The surface that this antibody Fv covers on the ribosome maturation factor RimP from Brachybacterium takes in a stretch of helix, several strands and their neighbouring loops, with charged and hydrophobic side chains intermixed. Every structure here is computed, and every effect comes from comparing predicted interfaces, with nothing measured.

Target sequence: MSMERMFDDLEGRFEHLESLDMRAMSDELARAERAQVSLADRFRGAAGRVVRIHLAADLVVEGAIEDSGEEWVRLRPSGEGGIALVPMSRISLVEGLPQRARPVSDTVGRRPYGIGHELRGIARDRSLVRLRTDAGTCHGRLRAVGADALDLRTSPTGEAVRVSAGRDVLVPFSALVLVQVL

Starting binder: VH: QVQLVQSGAEVKETGESLNISCKVSGNSFTNFYISWVRQMPGNGLEWMGRIYLEVSDTNYRPSFQGHVTISADKSTSTAYLQWRSLKASDTAMYYCAREISVIRAGSGGSGGLTIWGQGTMVTVSS VL: EIVMTQSPLTLPVTPGAPASISCRSSQSYVNSIGRTLLDWYLQKPGQSPQLLIYLVSKRASGVPDRFSGSGSGTDFTLKISRVEAEDVGVYYCMQDSLEKDFGQGTRLEIK

Folding the sequences together gives this model.
Amino acid sequence: MSMERMFDDLEGRFEHLESLDMRAMSDELARAERAQVSLADRFRGAAGRVVRIHLAADLVVEGAIEDSGEEWVRLRPSGEGGIALVPMSRISLVEGLPQRARPVSDTVGRRPYGIGHELRGIARDRSLVRLRTDAGTCHGRLRAVGADALDLRTSPTGEAVRVSAGRDVLVPFSALVLVQVL
Amino acid sequence: QVQLVQSGAEVKETGESLNISCKVSGNSFTNFYISWVRQMPGNGLEWMGRIYLEVSDTNYRPSFQGHVTISADKSTSTAYLQWRSLKASDTAMYYCAREISVIRAGSGGSGGLTIWGQGTMVTVSS
Amino acid sequence: EIVMTQSPLTLPVTPGAPASISCRSSQSYVNSIGRTLLDWYLQKPGQSPQLLIYLVSKRASGVPDRFSGSGSGTDFTLKISRVEAEDVGVYYCMQDSLEKDFGQGTRLEIK
């Protein structure tokens, strides 16, 4: 056995060991990046995708992701009805949301404002809304949107013979499960 | 197929009350708006107001607020336009039209006033 | 209230020729999700109105592709690439904001 063949063999084994070490480090870095992926990152990376979002009280909303922020997602529902605004803290399960290997680093797509900004837009449009809350469902128009609560003027009873004015109710953002714009 | 069927033509005198109807047939969902649109003789279209049938939430053009009442009976999928006291200037064709909100761009529904009733002619003589 | 002004008010057209109808609003309206709710309607003689175009440029179901809508801000246009006899009637633009505001109408005629 020649000395040349012996050196070639040692060099091949050393390069193989370096390759294994680089792979292990690369795998660990990939795991660390994946651990930094937030729920908000998952939604931002999936604009246009159709998802099914399971909420409290057996509510399910299916639709295309239209826009999202750090604490909210806005869906274009698949069925009849208007836009669905979902607080991320109220989501139990999501079907159809793709994996992400890394956090979203591009701030161009970030929405730096909370759900209150979205709600103020809805109020400005004078939209009829259906609010799903911990205490049940109510309908009406948003009168005021504060830092962490909103005032809702509830819809009349809907009796054909007469219409009575609803009441103003206060709804904390933390009680919102789903906001549907009608 | 969904249709809006309006009540028949009316001939009335000033000061009389009137209730005309718009029935949604063919597919009785209540998660939509019905608008009322006036067309005075020889004139264009004028939106009067709308109602969301599911909860009877109403929205009026200010010039019609207080002059007419828009109501609904969701059990029959019927919207109503009512006058307590008709004026000669109420002589017009009245259309109802169905809207699914277009600002939501939801499912495959079309935006705008997508389905129109046949119209109800109201003639008010003094 | 937004005032919608159409031009021309009467539009005589030779069959097969193109047609263009202008609609100008007194103020721009874009809702909170960035959409302009601008529609076009046709009322044929003796008929109820029918939706042609919504969201500025989207054709309603069953509307031929010779109809197109465009515009932004306060200026909107309906175009018919080749006018047919069945296109006779009055065309209305309508902007949906806090109210629904129709234009005064454009009567399309075959000459």
């Amino acid at each position: 056995m020649s000395m040349e063949r012996m050196f070639d063999d040692l060099e091949g084994r050393f390069e193989h060991l370096e390759s294994l070490d680089m792979r292990a480090m690369s795998d660990e870095l990939a795991r660390a990046e994946r651990a930094q992926v937030s729920l908000a990152d998952r939604f931002r990376g999936a604009a246009g995708r159709v998802v099914r979002i399971h909420l409290a009280a057996d509510l399910v909303v299916e639709g295309a992701i239209e826009d999202s922020g750090e604490e909210w997602v806005r869906l274009r529902p698949s069925g009849e009805g208007g836009i669905a605004l979902v607080p991320m803290s109220r989501i139990s399960l999501v079907e159809g949301l793709p994996q992400r290997a890394r956090p979203v680093s591009d701030t161009v797509g970030r929405r730096p404002y909370g759900i209150g900004h979205e709600l103020r837009g809805i109020a400005r449009d004078r939209s009829l809304v259906r609010l799903r809350t911990d205490a049940g469902t109510c309908h009406g128009r948003l009168r005021a949107v504060g830092a962490d609560a909103l005032d809702l003027r509830t819809s009349p009873t809907g009796e054909a013979v007469r219409v009575s004015a609803g009441r103003d109710v206060l709804v904390p953002f933390s009680a919102l499960v789903l906001v549907q714009v009608l | 197929q969904v249709q809006l069927v309006q009540s028949g033509a009316e001939v009335k005198e000033t000061g009389e009350s009137l209730n005309i109807s718009c029935k949604v047939s063919g597919n009785s969902f209540t998660n939509f708006y019905i608008s009322w649109v006036r067309q005075m003789p020889g004139n264009g279209l004028e939106w009067m107001g709308r109602i969301y049938l599911e909860v009877s939430d109403t929205n009026y053009r200010p010039s019609f607020q207080g002059h007419v009442t828009i109501s609904a009976d969701k059990s029959t999928s019927t919207a109503y336009l009512q006058w307590r006291s008709l004026k000669a200037s109420d002589t017009a064709m009245y259309y109802c039209a169905r809207e699914i909100s277009v600002i939501r761009a939801g499912s495959g529904g079309s935006g705008g006033l997508t389905i129109w009733g046949q119209g109800t002619m109201v003639t008010v003589s003094s | 209230e937004i005032v919608m002004t159409q031009s021309p008010l009467t539009l005589p057209v030779t069959p097969g020729a193109p047609a263009s109808i202008s609609c100008r609003s007194s103020q721009s309206y874009v809702n909170s999700i960035g959409r302009t709710l601008l529609d076009w309607y046709l009322q044929k003689p003796g008929q109820s109105p029918q939706l042609l175009i919504y969201l500025v440029s989207k054709r309603a179901s069953g509307v031929p592709d010779r109809f197109s809508g465009s515009g932004s801000g306060t200026d909107f246009t309906l175009k018919i690439s080749r006018v047919e006899a069945e296109d006779v009637g009055v065309y209305y633009c309508m902007q949906d904001s806090l109210e629904k505001d129709f234009g005064q109408g454009t009567r399309l005629e075959i000459k």

Binder residues are marked HC (heavy chain) or LC (light chain), and unmarked residues belong to the target. Numbering runs sequentially along each chain. Each variant is built from and compared with the reference, the best design so far, which is initially the starting binder.

HC Tyr52 in CDR-H2 rests against Leu128 and Leu182, and LC Tyr29 in CDR-L1 hydrogen-bonds to Asp125. Would I regret ordering HC Tyr52Trp with LC Tyr29Phe? Probably: predicted binding is far worse, and no reliable complex emerges. Tryptophan may fit poorly against the leucines, and phenylalanine lacks the bonding hydroxyl, so either could be responsible.

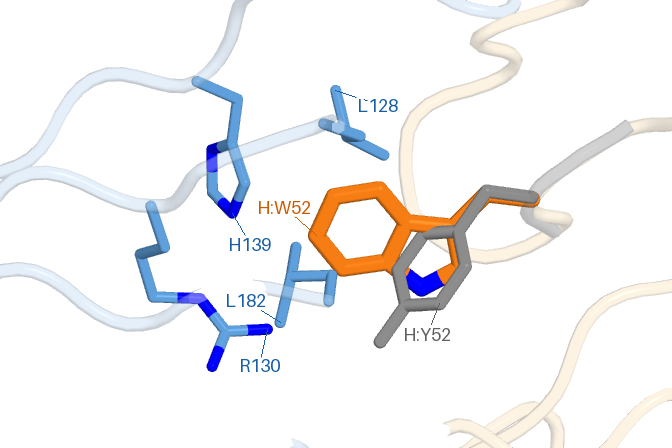
HC Tyr52Trp is overlaid on the earlier complex near Leu128 and Leu182, with the old side chain gray, the new one orange and target residues blue. The close-ups each come from a single predicted structure, whose polar contacts are dashed; the text follows the consensus of the predictions, so the two can differ.

HC Val55 in CDR-H2 touches His139 and Ser155, while LC Asn31 grazes Asp125. Is HC Val55Ser with LC Asn31His an upgrade over the reference? No, it is a large predicted downgrade, with no trustworthy placement of the binder. Serine offers less nonpolar surface to His139, which may matter, though the bulkier histidine could also interfere.

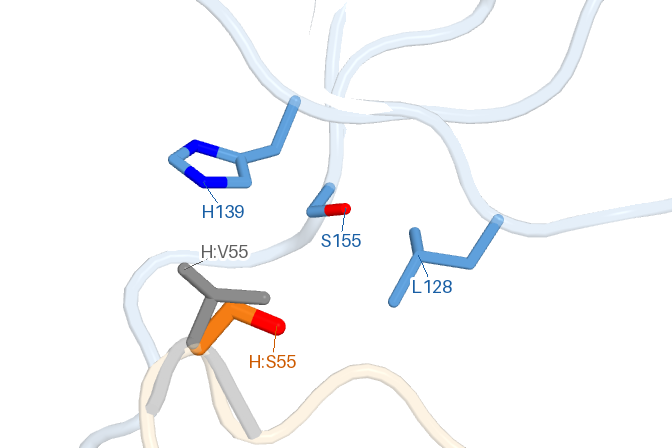
HC Val55Ser is overlaid on the earlier complex near Leu128, His139 and Ser155.

HC Ser107 in CDR-H3 has no lasting contact. LC Ser32 sits against Gly121 in the helix and hydrogen-bonds to Asp125 through both backbone and side chain. Is HC Ser107Arg with LC Ser32Val affinity-enhancing, affinity-reducing or affinity-neutral? It is predicted to be affinity-reducing. The binder shifts, Arg130 trades a hydrogen bond with HC Asn31 for a salt bridge with HC Glu54, and HC Arg107 finds no partner. LC Val32 touches Gly121 and Ile122 and keeps the backbone bond, but the lost hydroxyl bond to Asp125 is a plausible cost.

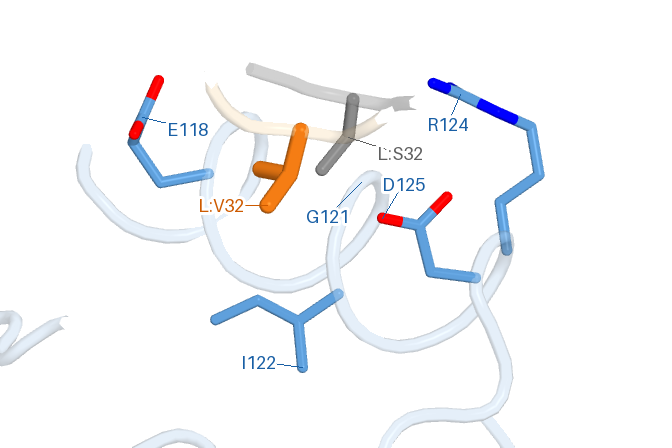
LC Ser32Val is shown with Gly121, Ile122 and Asp125.

HC Asp57 in CDR-H2 forms a salt bridge with Arg141, hydrogen-bonds to Ser155 and touches Leu128. LC Ser32 holds Asp125, and LC Ile33 leans on Arg74. Would I regret a variant with HC Asp57Asn, LC Ser32Val and LC Ile33Lys? Probably, since modelled binding falls sharply. The binder's position is too uncertain to read contacts, but removing both the charge facing Arg141 and the hydroxyl facing Asp125 could weaken separate anchors.

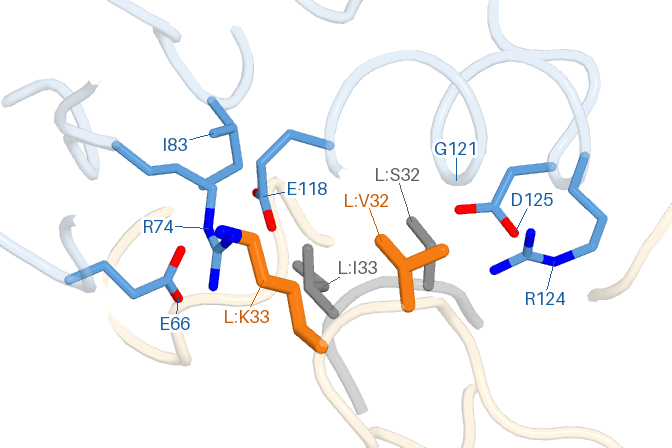
LC Ser32Val and LC Ile33Lys are overlaid on the earlier complex near Glu66, Arg74 and Asp125.

HC Ser56 brushes Pro156 and Gly158, HC Ser101 brushes Leu182, and LC Ser32 bonds to Asp125. Do HC Ser56Gly, HC Ser101Ile and LC Ser32Glu make an upgrade? No, the prediction is a steep downgrade, without a credible docked arrangement. Glutamate would bring a longer, negative side chain up to Asp125, making repulsion one candidate explanation.

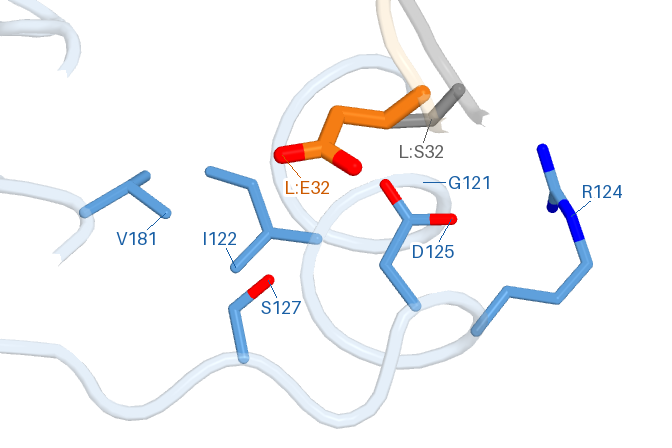
LC Ser32Glu is overlaid on the earlier complex near Gly121, Arg124 and Asp125.

HC Phe29 in CDR-H1 lies against Glu80, HC Asp57 pairs with Arg141, and HC Ser101 is just within reach of Leu182. How should HC Phe29Leu with HC Asp57Asn and HC Ser101Gln be categorised? As strongly affinity-reducing in the prediction, which settles on no dependable complex. Both variants carrying HC Asn57 fare badly, suggesting that Arg141 needs a charged partner, although neither isolates that mutation.

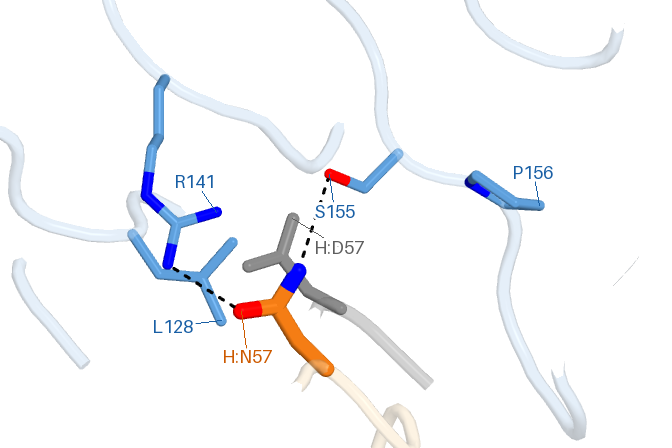
HC Asp57Asn is shown with Leu128, Arg141 and Ser155.

HC Val55 contacts His139 and Ser155, and LC Ile33 contacts Arg74. Is HC Val55Ile with LC Ile33Arg something I'd regret ordering? No, predicted binding improves, and this variant becomes the reference. HC Ile55 bridges Leu128 and His139. LC Arg33 forms a salt bridge with Glu66 and lies along Ile83 and Arg74, despite sharing the latter's charge. Elsewhere, HC Glu54 replaces HC Asn31 as the partner of Arg130, LC Ser32 gains a bond to the Gly121 backbone, and LC Tyr29 loses its bond to Asp125. Fuller hydrophobic packing and the new charge pairs may share the credit.

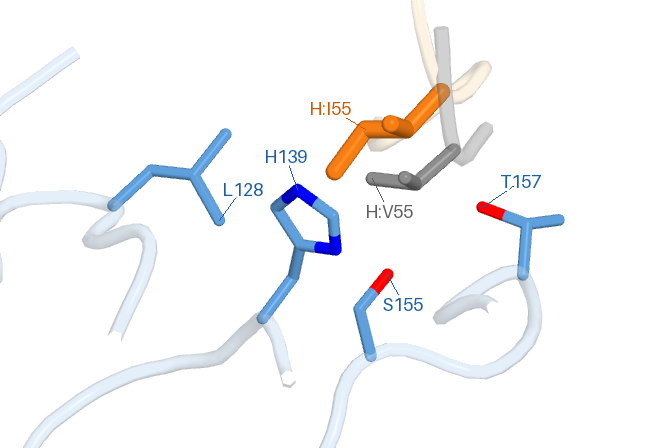
HC Val55Ile is shown with Leu128, His139 and Ser155.

HC Tyr33 in CDR-H1 presses on Leu182 and hydrogen-bonds to its backbone, HC Ser110 makes no steady contact, and LC Arg35 now sits near the like-charged Arg76. Is the combination of HC Tyr33Trp, HC Ser110Gly and LC Arg35Tyr an upgrade? Yes, it is a predicted upgrade, and all three mutations carry into the new reference. The binder repositions, with HC Trp33 against Leu128, LC Tyr35 skimming Glu66 and HC Gly110 still unengaged. The gain may come from covering Leu128 with a broad ring, from relieving repulsion with Arg76, or both.

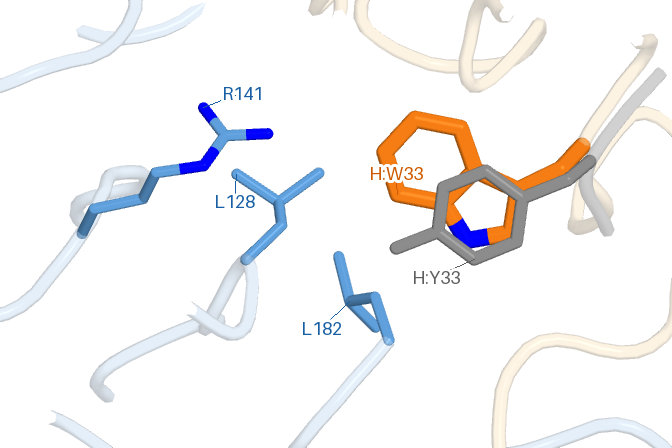
HC Tyr33Trp is shown with Leu128, Arg141 and Leu182.

HC Gly106 has no regular partner, LC Asn31 grazes Asp125, and LC Ser32 bonds to both Gly121 and Asp125. Which affinity category fits HC Gly106Leu with LC Asn31Leu and LC Ser32Thr? The variant is computed to be heavily affinity-reducing, and its placement is unreliable. Threonine keeps a hydroxyl, but its extra methyl may disturb the fit against the helix. Either leucine could also be at fault.

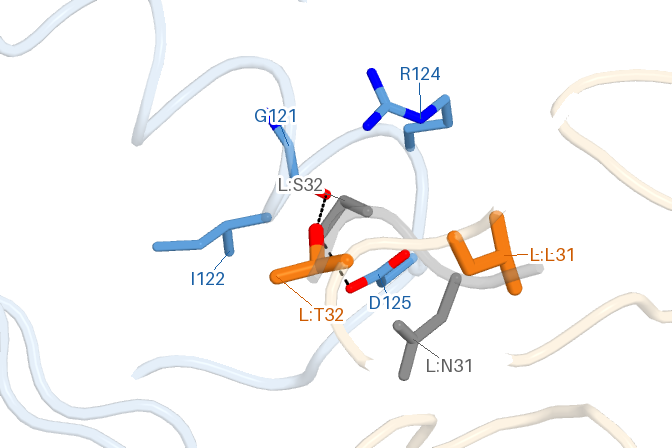
LC Ser32Thr and LC Asn31Leu are shown with Gly121, Arg124 and Asp125.

HC Tyr52 covers Leu128 and Leu182, HC Ser56 now has no stable contact, and LC Ser32 grips the helix. Would I regret ordering HC Tyr52Arg, HC Ser56Arg and LC Ser32Glu together? Probably, as binding is predicted to be much weaker, with no well-defined complex. Putting a positive charge against leucines and a negative one beside Asp125 plausibly mismatches both patches.

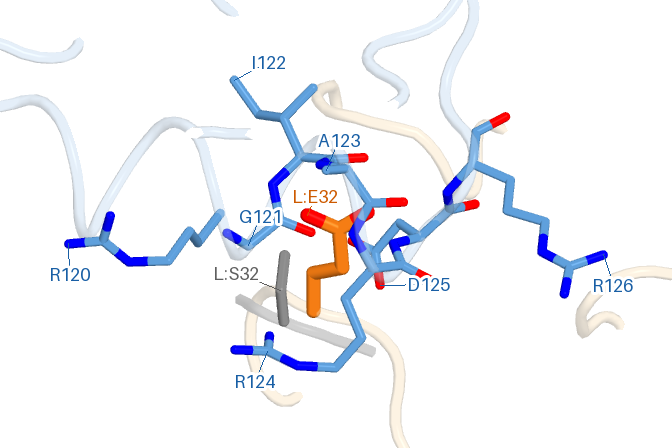
LC Ser32Glu is overlaid on the earlier complex near Gly121, Ile122 and Asp125.

In CDR-H3, HC Val102 skims Gly82, HC Arg104 skims Arg76, and HC Ala105 has no steady partner. Are HC Val102Asn, HC Arg104Leu and HC Ala105Val an upgrade? No, they amount to a sideways move in predicted binding, so the reference stands. None of the new residues engages the target consistently, suggesting that this part of the loop contributes little here.

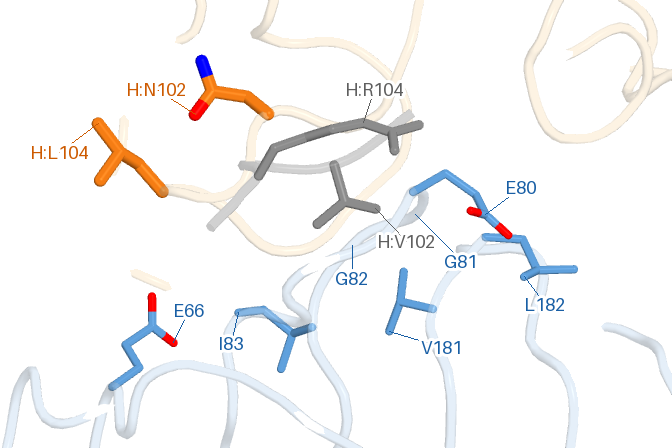
HC Val102Asn and HC Arg104Leu are shown with Gly81, Gly82 and Ile83.

HC Ile55 spans Leu128 and His139, HC Thr58 lightly touches Arg141, and LC Leu98 in CDR-L3 rests on Arg126. How would you categorise HC Ile55Leu with HC Thr58Lys and LC Leu98Ile? It is modelled as affinity-reducing. HC Leu55 keeps His139 but loses Leu128, LC Ile98 only grazes Asp125 and Arg126, and HC Lys58 remains marginal beside Arg141. Leucine and isoleucine are isomers, so the thinner packing suggests that branch position matters, as well as size.

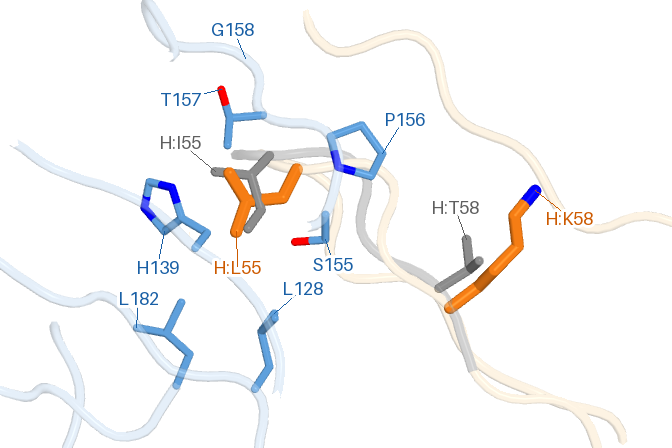
HC Ile55Leu and HC Thr58Lys are shown with Leu128, His139 and Ser155.

HC Trp33 and HC Ile55 both contact Leu128, and LC Arg33 pairs with Glu66. Would I regret the reversions HC Trp33Tyr, HC Ile55Val and LC Arg33Ile? Probably; predicted binding gets worse. HC Tyr33 returns to Leu182, HC Val55 touches His139 and Ser155 and bonds through its backbone to Thr157, and LC Ile33 lies against Arg74 and Ile83. LC Tyr29 and LC Tyr35 gain hydrogen bonds to Asp125 and Glu66, respectively. These additions apparently cannot offset the lost Leu128 packing and salt bridge.

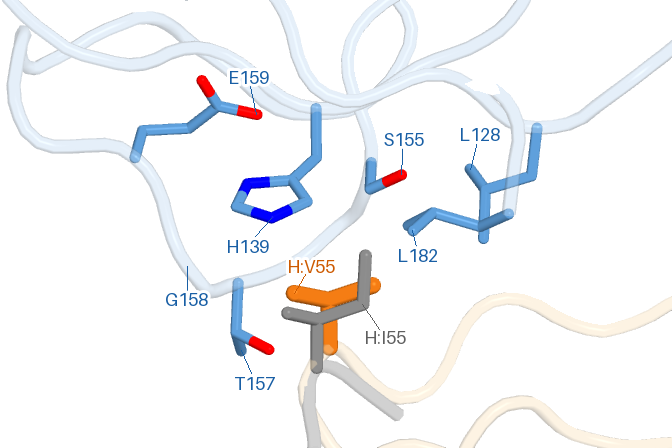
HC Ile55Val is shown with Leu128, His139, Ser155 and Thr157.

HC Tyr52 lies across both leucines, HC Asp57 engages Arg141 and Ser155, and LC Tyr29 now only brushes Asp125. Is a variant with HC Tyr52Val, HC Asp57Tyr and LC Tyr29His an upgrade? No, it is expected to be a major downgrade. The binder moves, HC Val52 reaches only Leu128, HC Trp33 leaves that residue, and LC His29 holds nothing. HC Tyr57 touches Leu128, Arg141 and Ser155, but offers Arg141 a hydrogen bond in place of a salt bridge. Weaker leucine coverage and the missing charge probably both contribute.

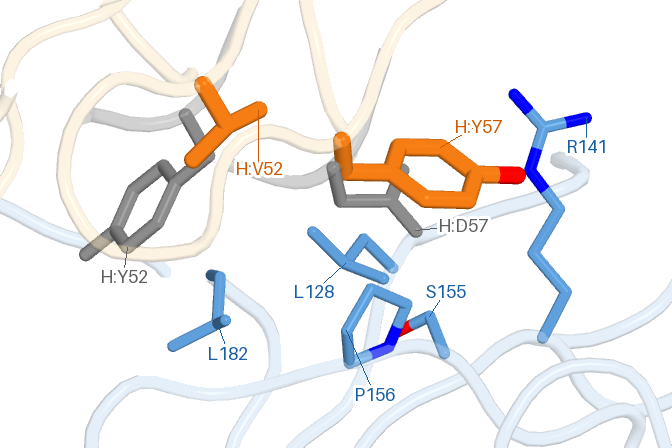
HC Asp57Tyr and HC Tyr52Val are shown with Leu128, Arg141 and Leu182.

HC Thr58 grazes Arg141, HC Ser101 now hydrogen-bonds to the Leu182 backbone, and LC Arg33 pairs with Glu66. Is HC Thr58Val with HC Ser101Thr and LC Arg33Ile affinity-enhancing, affinity-reducing or affinity-neutral? It is predicted to be about neutral, leaving the reference in place. HC Thr101 keeps the bond and adds packing on Leu182, HC Val58 loses contact, and LC Ile33 merely skims Arg74. As the binder shifts, HC Arg104 forms a salt bridge with Glu118 and touches Ile122, though it also nears Arg74. These gains may compensate for losing Glu66.

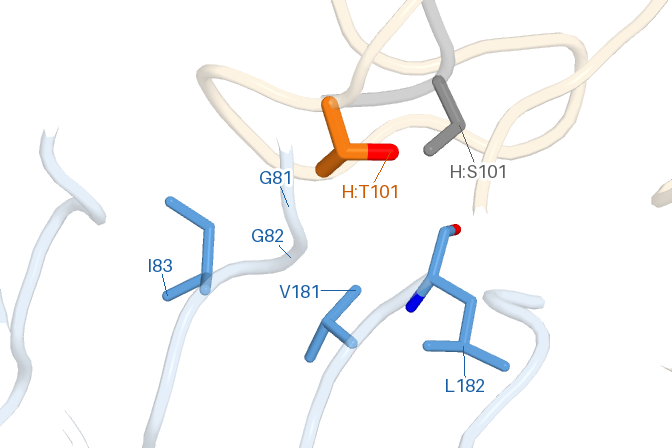
HC Ser101Thr is shown with Gly82, Val181 and Leu182.

HC Ala105 and HC Gly106 make no lasting contacts, while LC Arg33 reaches Glu66 and Ile83. Would I regret ordering HC Ala105Ser, HC Gly106Arg and LC Arg33Ile? Probably, because computed binding declines. Neither new HC residue finds a partner, LC Ile33 lies against Arg74 and Ile83, and HC Phe29 regains contact with Glu80. The Glu66 salt bridge is gone with no new one to replace it, a likely cause, although altered loop flexibility could contribute.

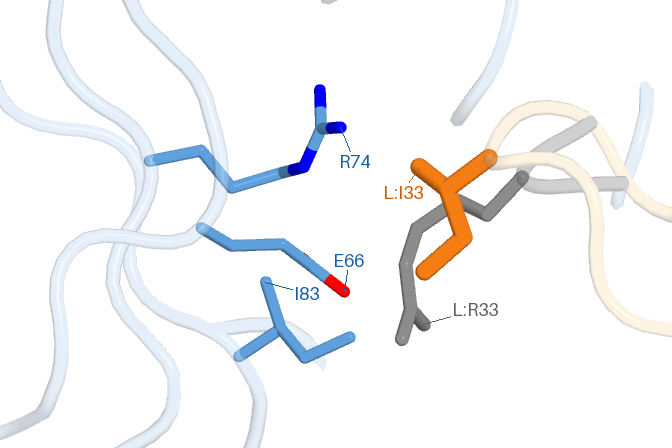
LC Arg33Ile is shown with Glu66, Arg74 and Ile83.

The best design overall carries HC Tyr33Trp, HC Val55Ile, HC Ser110Gly, LC Ile33Arg and LC Arg35Tyr. It is predicted to bind far better than the starting binder, with moderate confidence in the modelled interface.

Final binder: VH: QVQLVQSGAEVKETGESLNISCKVSGNSFTNFWISWVRQMPGNGLEWMGRIYLEISDTNYRPSFQGHVTISADKSTSTAYLQWRSLKASDTAMYYCAREISVIRAGSGGGGGLTIWGQGTMVTVSS VL: EIVMTQSPLTLPVTPGAPASISCRSSQSYVNSRGYTLLDWYLQKPGQSPQLLIYLVSKRASGVPDRFSGSGSGTDFTLKISRVEAEDVGVYYCMQDSLEKDFGQGTRLEIK

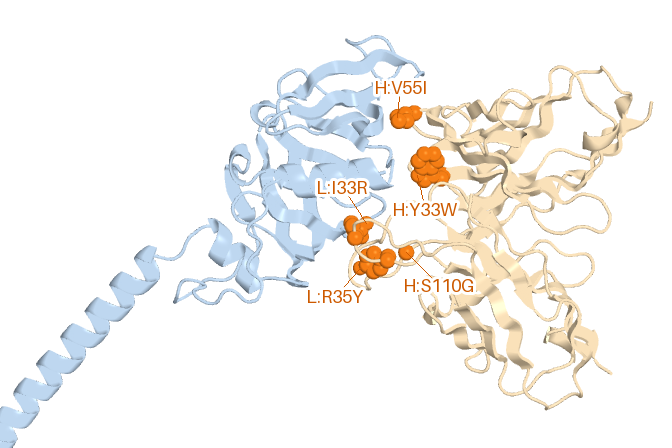
The whole final complex is shown with the target pale blue, the binder pale orange and the side chains that differ from the start as orange spheres.

What does this target want from a binder? The predictions favor a hydrophobic cluster around Leu128, made of HC Trp33, HC Ile55 and HC Tyr52, whose ring also covers Leu182. Around it they favor complementary charges: HC Asp57 for Arg141, HC Glu54 for Arg130 (despite nearby Glu159), and LC Arg33 for Glu66, whose loss other contacts can apparently offset. Small hydroxyl-bearing side chains suit the remaining anchors, with LC Ser32 at Gly121 and Asp125, and serine or threonine at HC 101 for the Leu182 backbone. LC Leu98 supplies packing against Arg126.

The predictions argue against enlarging or charging LC Ser32, neutralising HC Asp57, replacing HC Tyr52, shrinking or rebranching HC Ile55, and placing a positive charge near Arg76. Mutations in the loosely engaged stretch from HC 102 to HC 107 show no predicted gain. Because every variant combines mutations, these preferences are inferences from recurring patterns, and no single residue's contribution is isolated.